# Designing a minibinder against bacterial acylphosphatase

The target was a bacterial acylphosphatase.

Target sequence: MRQSAGQPADAAGGGGAAGRSRTVRAVVSGRVQGVGFRYFCQQEASALGLVGSVSNLDDGTVEVLAQGPSDDVSRLIAWLYRGPRWAEVDDVLVEERAPGCLSGTTFEVAR

Starting binder: SMKERFERRKEEVKQRKYSSPSEFTDDDLAEVLFQMIQENGPGSEESKEAEKYYEKALKELNQ

Predicted complex (target, then binder):
């Protein structure tokens, strides 16, 4: 599994800056709807301090939009590959988006 | 009993969010379970029992 790079050299000195901001769209496939996925995703992402959303898509997948420090986004992605115990995750397709492109301040279940 | 506690909390979520049972979702069931896990401790026997009722409730919701 390829990880996103979080480079220590990108951290600002003296400022205590975390890793670089990262924004992703992840599409989770498998038996992932009807099993509480969105609620548990919201709890995980919120605990990581991420902003974004999680939605059920009409094709049976779950879409996650997540933005925050690169390492924390990576932790959420790792969680998505497992999902809650009652889900069966077949795949997670991750697409990078422009950093900072999400405007919200919380992580919400969108639909 | 754990069954009674799980069912009571389901009803509390329904009353708080909806005027109709048809709007109750798998995410609402997940909220019930999450609250009970936090109350009883992750990995406790009480939380494991609550998970069993959650599984039953998911099956009923999804049929």
């Amino acid at each position: 599994m390829r990880q996103s790079a979080g480079q220590p050299a990108d951290a600002a000195g003296g400022g205590g800056a975390a890793g670089r901001s990262r924004t992703v769209r992840a599409v989770v496939s498998g038996r992932v709807q009807g099993v509480g996925f969105r609620y548990f995703c919201q709890q995980e992402a919120s605990a990581l301090g991420l902003v974004g959303s999680v939605s059920n898509l009409d094709d049976g997948t779950v879409e996650v939009l997540a933005q925050g420090p690169s390492d924390d986004v990576s932790r959420l992605i790792a969680w998505l590959y497992r999902g809650p115990r009652w889900a069966e995750v077949d795949d997670v397709l991750v697409e990078e988006r422009a950093p900072g492109c999400l405007s919200g301040t919380t992580f919400e279940v969108a639909r | 009993s754990m069954k009674e506690r799980f069912e009571r909390r389901k009803e509390e979520v329904k009353q708080r969010k909806y005027s109709s049972p048809s709007e109750f979702t798998d995410d609402d069931l997940a909220e019930v379970l999450f609250q009970m896990i936090q109350e009883n401790g992750p990995g406790s026997e009480e939380s494991k029992e609550a998970e069993k009722y959650y599984e039953k409730a998911l099956k009923e919701l999804n049929q």

All structures and binding effects described here were inferred by computation, and none was measured.

## Helix 2 and the target's glycine-containing loop

The D26Y/A30L variant's predicted affinity sank far below that of the starting design. In helix 2, binder Asp26 had hydrogen-bonded to the backbone of target Gly34, Val35 and Gly36 and formed a salt bridge with Arg38. Binder Ala30 had rested against target Gly36, Tyr39 and Phe40. The variant had no reliable binding position, and either enlarged side chain could have crowded this close fit.

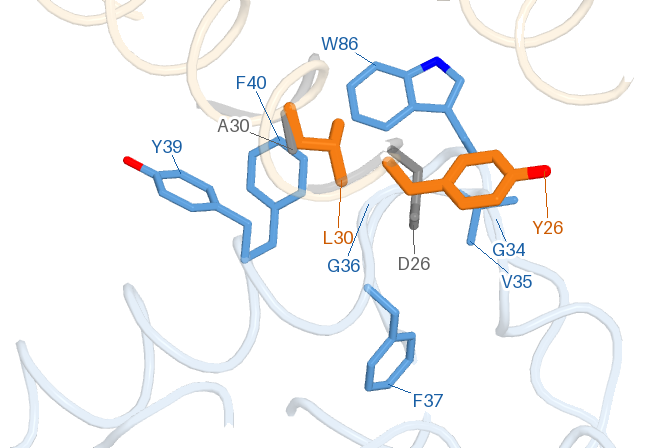
D26Y/A30L is overlaid on the earlier pose near target Gly34 to Phe37, Tyr39, Phe40 and Trp86, with old side chains gray, new ones orange and target residues blue. Here and below, any dashes link polar atoms that lie close in one sampled model; the description keeps to bonds found in a majority of the models.

The binder was next modified through D26G/E51F, and its computed affinity fell steeply. Glycine removed the carboxylate at position 26, while phenylalanine removed the charge that had paired Glu51, in helix 3, with target Arg85. The model could not place the binder with confidence, and the two losses could not be weighed separately.

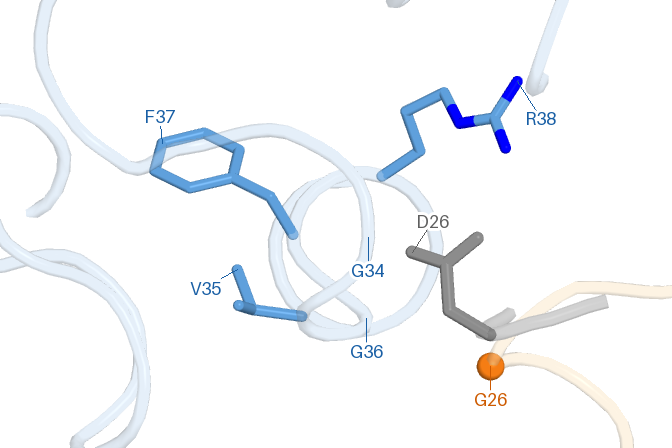
D26G is overlaid on the earlier pose beside target Gly34 to Arg38.

Following F34K, the complex showed essentially unchanged predicted binding. Binder Phe34, in helix 2, had lain against target Tyr39 and Gln43. Lysine kept only the Tyr39 contact, and binder Ala30 lost touch with target Gly36. An aromatic ring seemed dispensable here, but the change was not kept.

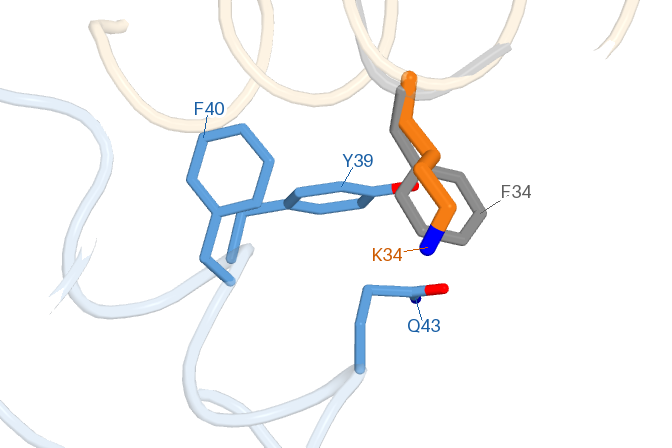
F34K is shown with target Tyr39, Phe40 and Gln43.

With D26T, the binder was expected to bind far worse. No dependable pose emerged, and this time the change at Asp26 stood alone. Threonine is neutral and branched, so it probably could not replace a carboxylate that both accepted backbone hydrogen bonds and paired with target Arg38.

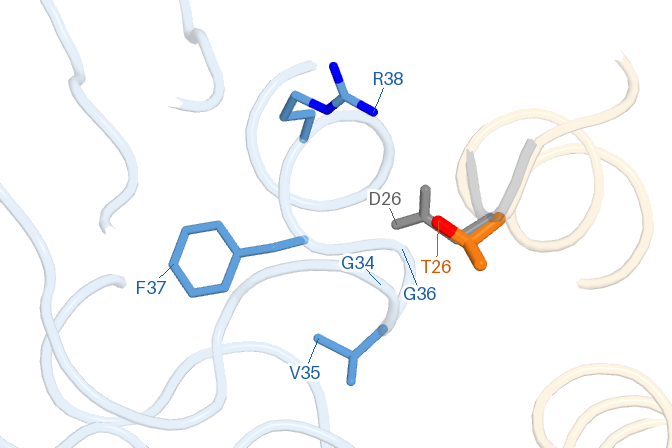
D26T is shown beside target Gly34 to Arg38.

## Helix 2 and the loop leading into it

The T25D variant was predicted to bind more tightly than the running best, which was still the starting design. Binder Thr25, in the loop before helix 2, had made no lasting target contact. Aspartate formed salt bridges with target Arg38 and Arg111, and binder Asp27 and Asp28 also gained bridges to Arg111. Added negative charge apparently suited this basic patch, and T25D was carried forward.

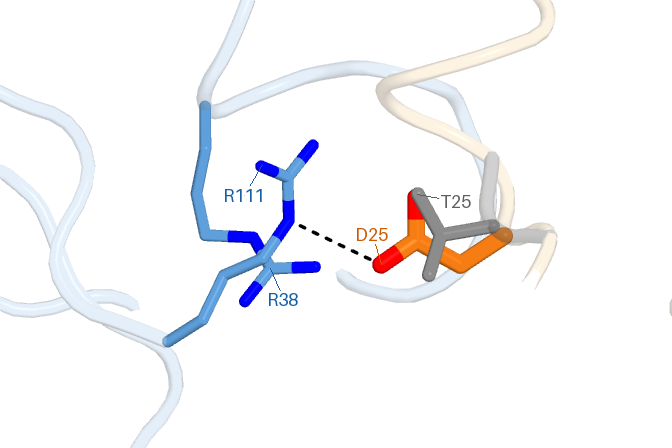
T25D is shown with target Arg38 and Arg111.

The D25Y variant's modelled affinity dropped far below the running best. Tyrosine removed the charge that had engaged both target arginines, and the binder's placement became uncertain. Because neutral threonine had supported a pose, the ring's bulk may have added to the damage.

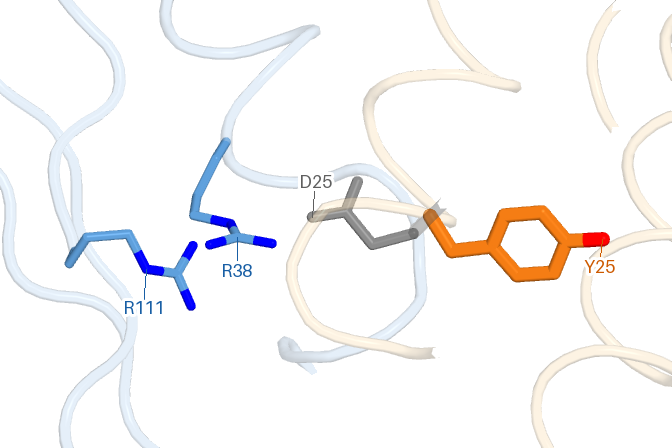
D25Y is shown with target Arg38 and Arg111.

When the binder was altered through E31W, its predicted affinity fell. Tryptophan touched target Tyr39 from helix 2, as glutamate had, but binder Asp27 lost its hydrogen bond to the backbone of target Arg38. Binder Asp28 and Phe34 also parted from target Arg111 and Gln43, respectively. Accommodating the large indole may have shifted the helix.

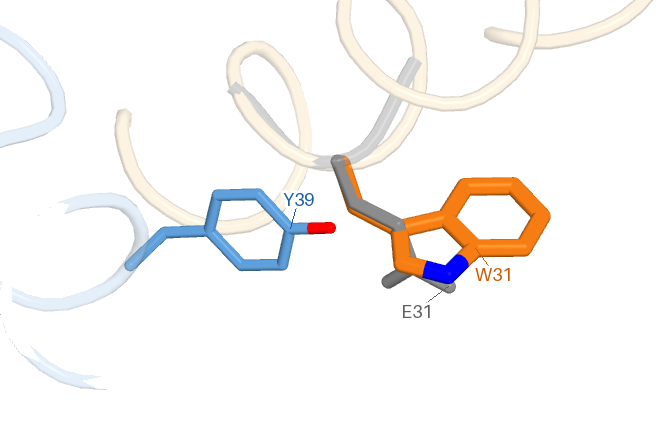
E31W is shown beside target Tyr39.

After F34M, the modelled complex bound about as well as before. Methionine preserved the contact with target Tyr39 and exchanged Gln43 for Phe40. A flexible hydrophobic chain appeared to be an adequate substitute, although the running best retained Phe34.

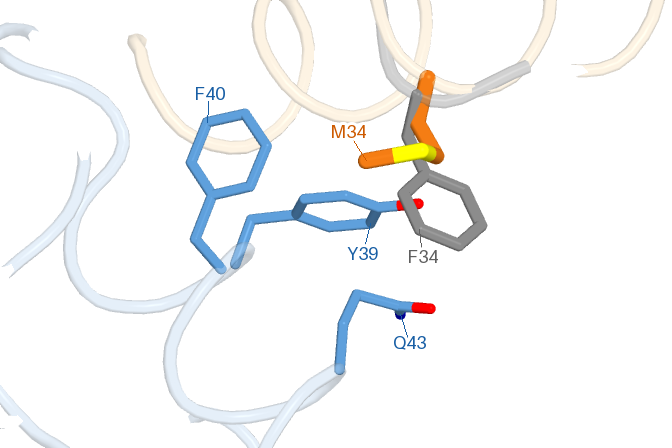
F34M is shown with target Tyr39, Phe40 and Gln43.

Once D26M/E31S was made, the binder was predicted to bind far worse. Methionine could not reproduce the polar bonds of binder Asp26, and serine shortened the side chain that had met target Tyr39. The lack of a trustworthy pose echoed the earlier Asp26 replacements, though serine's share remained unknown.

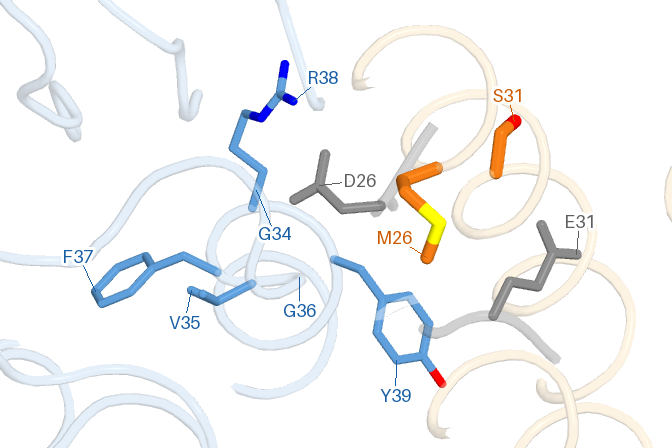
D26M/E31S is shown beside target Gly34 to Tyr39.

## Across the binding face, from the loop to helix 3

The D25R/Y54R variant was computed to bind far more loosely than the running best, and no clear pose was found. Arg25 put a positive charge where the binder had paired with target Arg38 and Arg111. In helix 3, Arg54 replaced a tyrosine that had hydrogen-bonded to the backbone of target Val35 and leaned on Trp86. Charge repulsion and the missing tyrosine were both plausible causes.

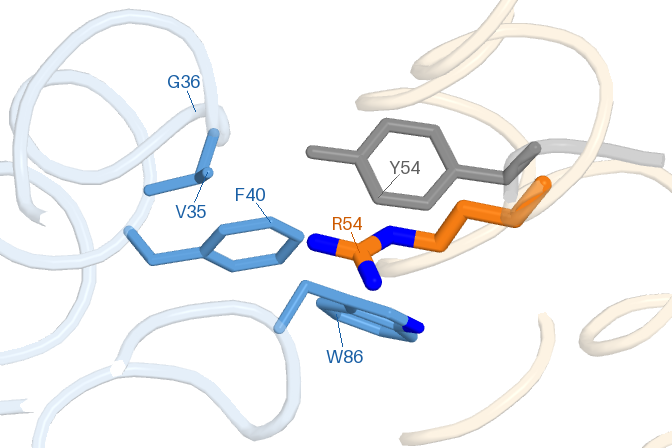
Y54R is overlaid on the earlier pose near target Val35, Gly36, Phe40 and Trp86.

The P21G/Q35N variant's predicted affinity rose above the running best. Neither proline nor glycine at binder loop position 21 made a persistent target contact. In helix 2, Gln35 had made none either, and Asn35 only grazed target Tyr39. Binder Asp28 also lost its salt bridge to target Arg111, so the contacts did not explain the gain. Both changes were carried forward, with neither credited alone.

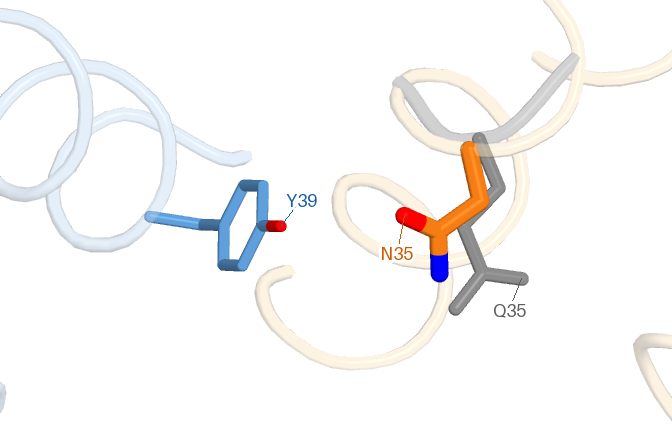
Q35N is shown beside target Tyr39.

The binder was then modified through F34I, and its computed affinity declined. Isoleucine retained target Tyr39 and Gln43 and added Phe40, while binder Asp26 gained packing against target Val35. However, binder Glu55 lost a salt bridge that it made with target Arg85 in the running best. Since lysine and methionine had been tolerated, branching close to the backbone may have fitted this helical site poorly.

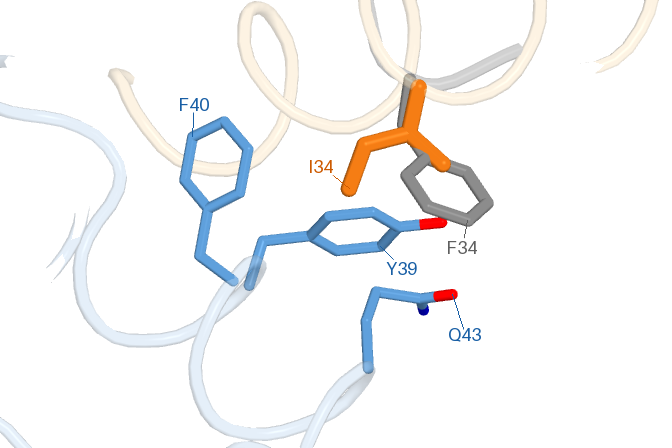
F34I is shown with target Tyr39, Phe40 and Gln43.

Following D25S/D26E, the complex showed weaker predicted binding. Binder Ser25 merely brushed target Arg38, where aspartate had formed a salt bridge. Binder Glu26 kept its own bridge to Arg38 and the hydrogen bond to target Gly34, but lost those to Val35 and Gly36. Keeping the charge may have preserved the pose while the extra methylene spoiled the geometry, although either change could have caused the decline.

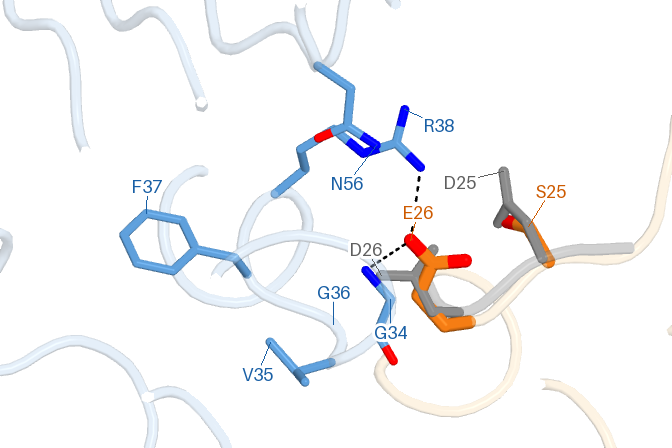
D25S/D26E is shown with target Gly34 to Arg38 and Asn56.

With Y54L, the binder was expected to bind much worse. Leucine still touched target Trp86 but had no hydroxyl to offer the backbone of Val35. Nearby, binder Glu51 lost contact with Trp86, and binder Glu55 lost its polar bonds to target Arg85 and Trp86. The tyrosine probably helped to seat this whole stretch of helix 3.

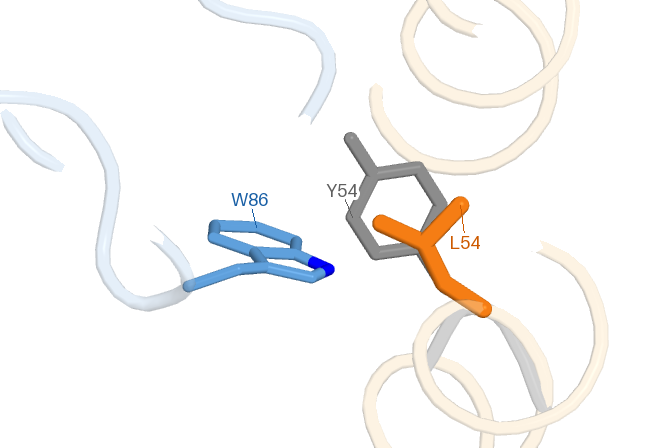
Y54L is shown near target Trp86, with the old binder overlaid on the new pose.

The E31R/E51Y variant was predicted to be a far looser binder than the running best. Binder Arg31 still met target Tyr39, and binder Tyr51 still met target Trp86, but the salt bridge from position 51 to target Arg85 disappeared. That loss may have mattered, as may the charge reversal at position 31 on a face approaching the target's arginines.

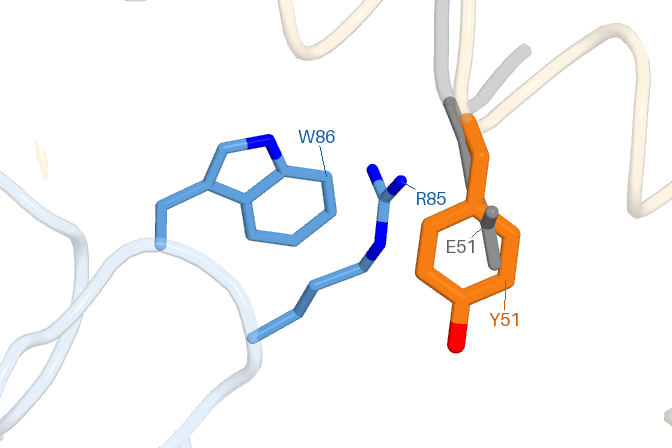
E51Y is shown with target Arg85 and Trp86.

The F34V/N62Y variant's modelled affinity sank below the running best. Binder Val34 kept target Tyr39 and traded Gln43 for Phe40. At the end of helix 3, Tyr62 preserved asparagine's contacts with target Gly34 and added a hydrogen bond to the backbone of target Gln33. Valine branches as isoleucine does and might have carried a similar penalty, but its effect was not isolated.

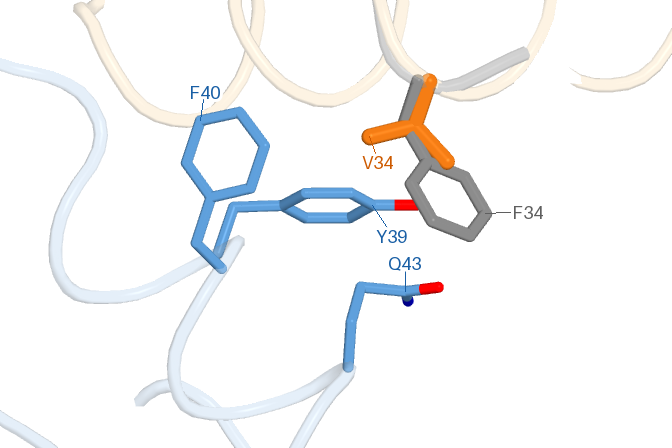
F34V is shown with target Tyr39, Phe40 and Gln43.

When the binder was changed through E55Y, its predicted affinity fell sharply. Tyrosine still lay against target Trp86, but glutamate's hydrogen bond to that residue and its salt bridge with target Arg85 were gone. Binder Phe34 also lost contact with target Gln43. Aromatic packing apparently could not replace the polar bonds at this helix 3 position.

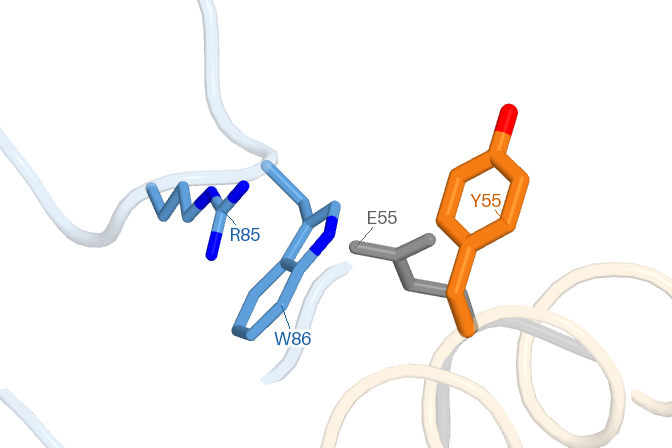
E55Y is shown with target Arg85 and Trp86.

## Around target Arg38 and Tyr39

After D25Y/E31Y, the complex showed greatly impaired computed binding, with no reliable arrangement of the two proteins. Binder Asp25 had paired with target Arg38, and binder Glu31 had rested on target Tyr39. D25Y alone had been similarly damaging in an earlier design, so this variant revealed little about Tyr31.

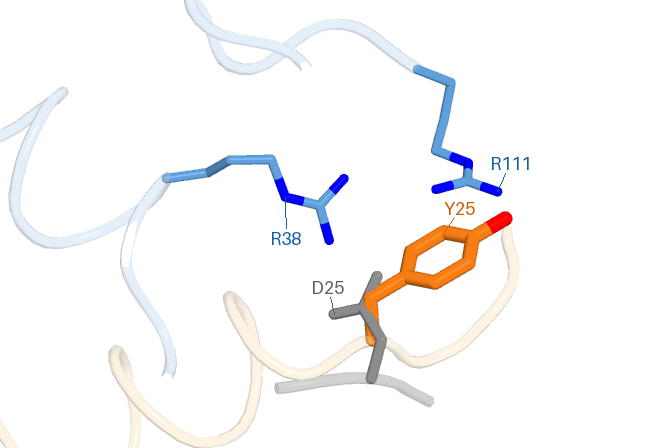
D25Y is shown beside target Arg38 and Arg111.

With D27L, the binder was predicted to bind about equally well. In helix 2, Asp27 had hydrogen-bonded to the backbone of target Arg38 and Tyr39 and formed a salt bridge with Arg38. Leucine gave up those bonds but stayed against both residues and reached target Val109. The new hydrophobic contact may have offset the polar losses, and the running best kept Asp27.

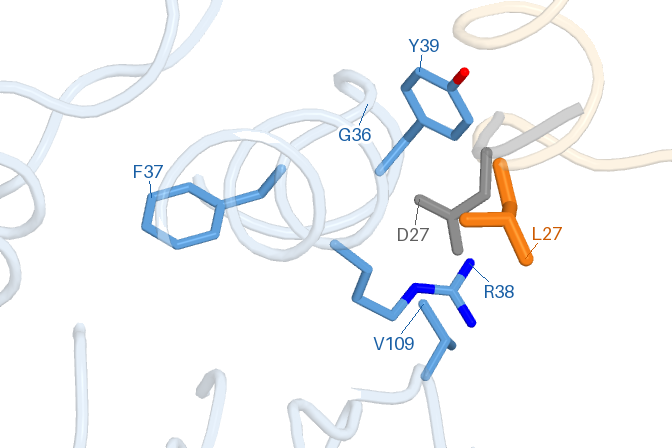
D27L is shown with target Gly36 to Tyr39 and Val109.

## The interface as a whole

The best design overall carried P21G/T25D/Q35N. Its interface was modelled with confidence, and it was predicted to bind far better than the starting design.

Final binder: SMKERFERRKEEVKQRKYSSGSEFDDDDLAEVLFNMIQENGPGSEESKEAEKYYEKALKELNQ

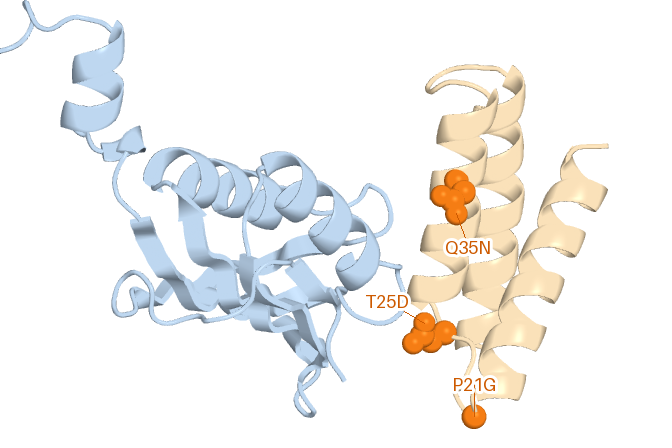
The final complex is shown with the target pale blue, the binder pale orange and the side chains that differ from the start as orange spheres.

The predictions favored an acidic binder face with precisely placed hydrogen bonds. Binder position 26 called for aspartate, which engaged both the backbone of target Gly34 to Gly36 and the charge of Arg38. Every variant that replaced it fared worse, including the one carrying glutamate. A second aspartate at binder position 25 improved predicted binding and still paired with Arg38 in the final model, although the bridges to target Arg111 did not persist. Binder Gly21 and Asn35 were favored as a pair, for reasons that remained unclear.

On helix 3, the predictions favored tyrosine at position 54, to reach the backbone of target Val35 while resting on Trp86, and glutamate at position 55, to engage target Arg85 and Trp86. Binder Glu51 and, in helix 2, the small Ala30 also seemed worth keeping, though they were changed only alongside other residues. Binder Leu33 and Leu58 supplied hydrophobic contact with target Trp86 and were never varied.

There was more freedom around target Tyr39, where binder position 27 accepted leucine and position 34 accepted lysine or methionine. The predictions argued against bulky aromatics at binder positions 25 and 31, branching near the backbone at position 34, and giving up the polar bonds of positions 26, 54 or 55 for packing alone.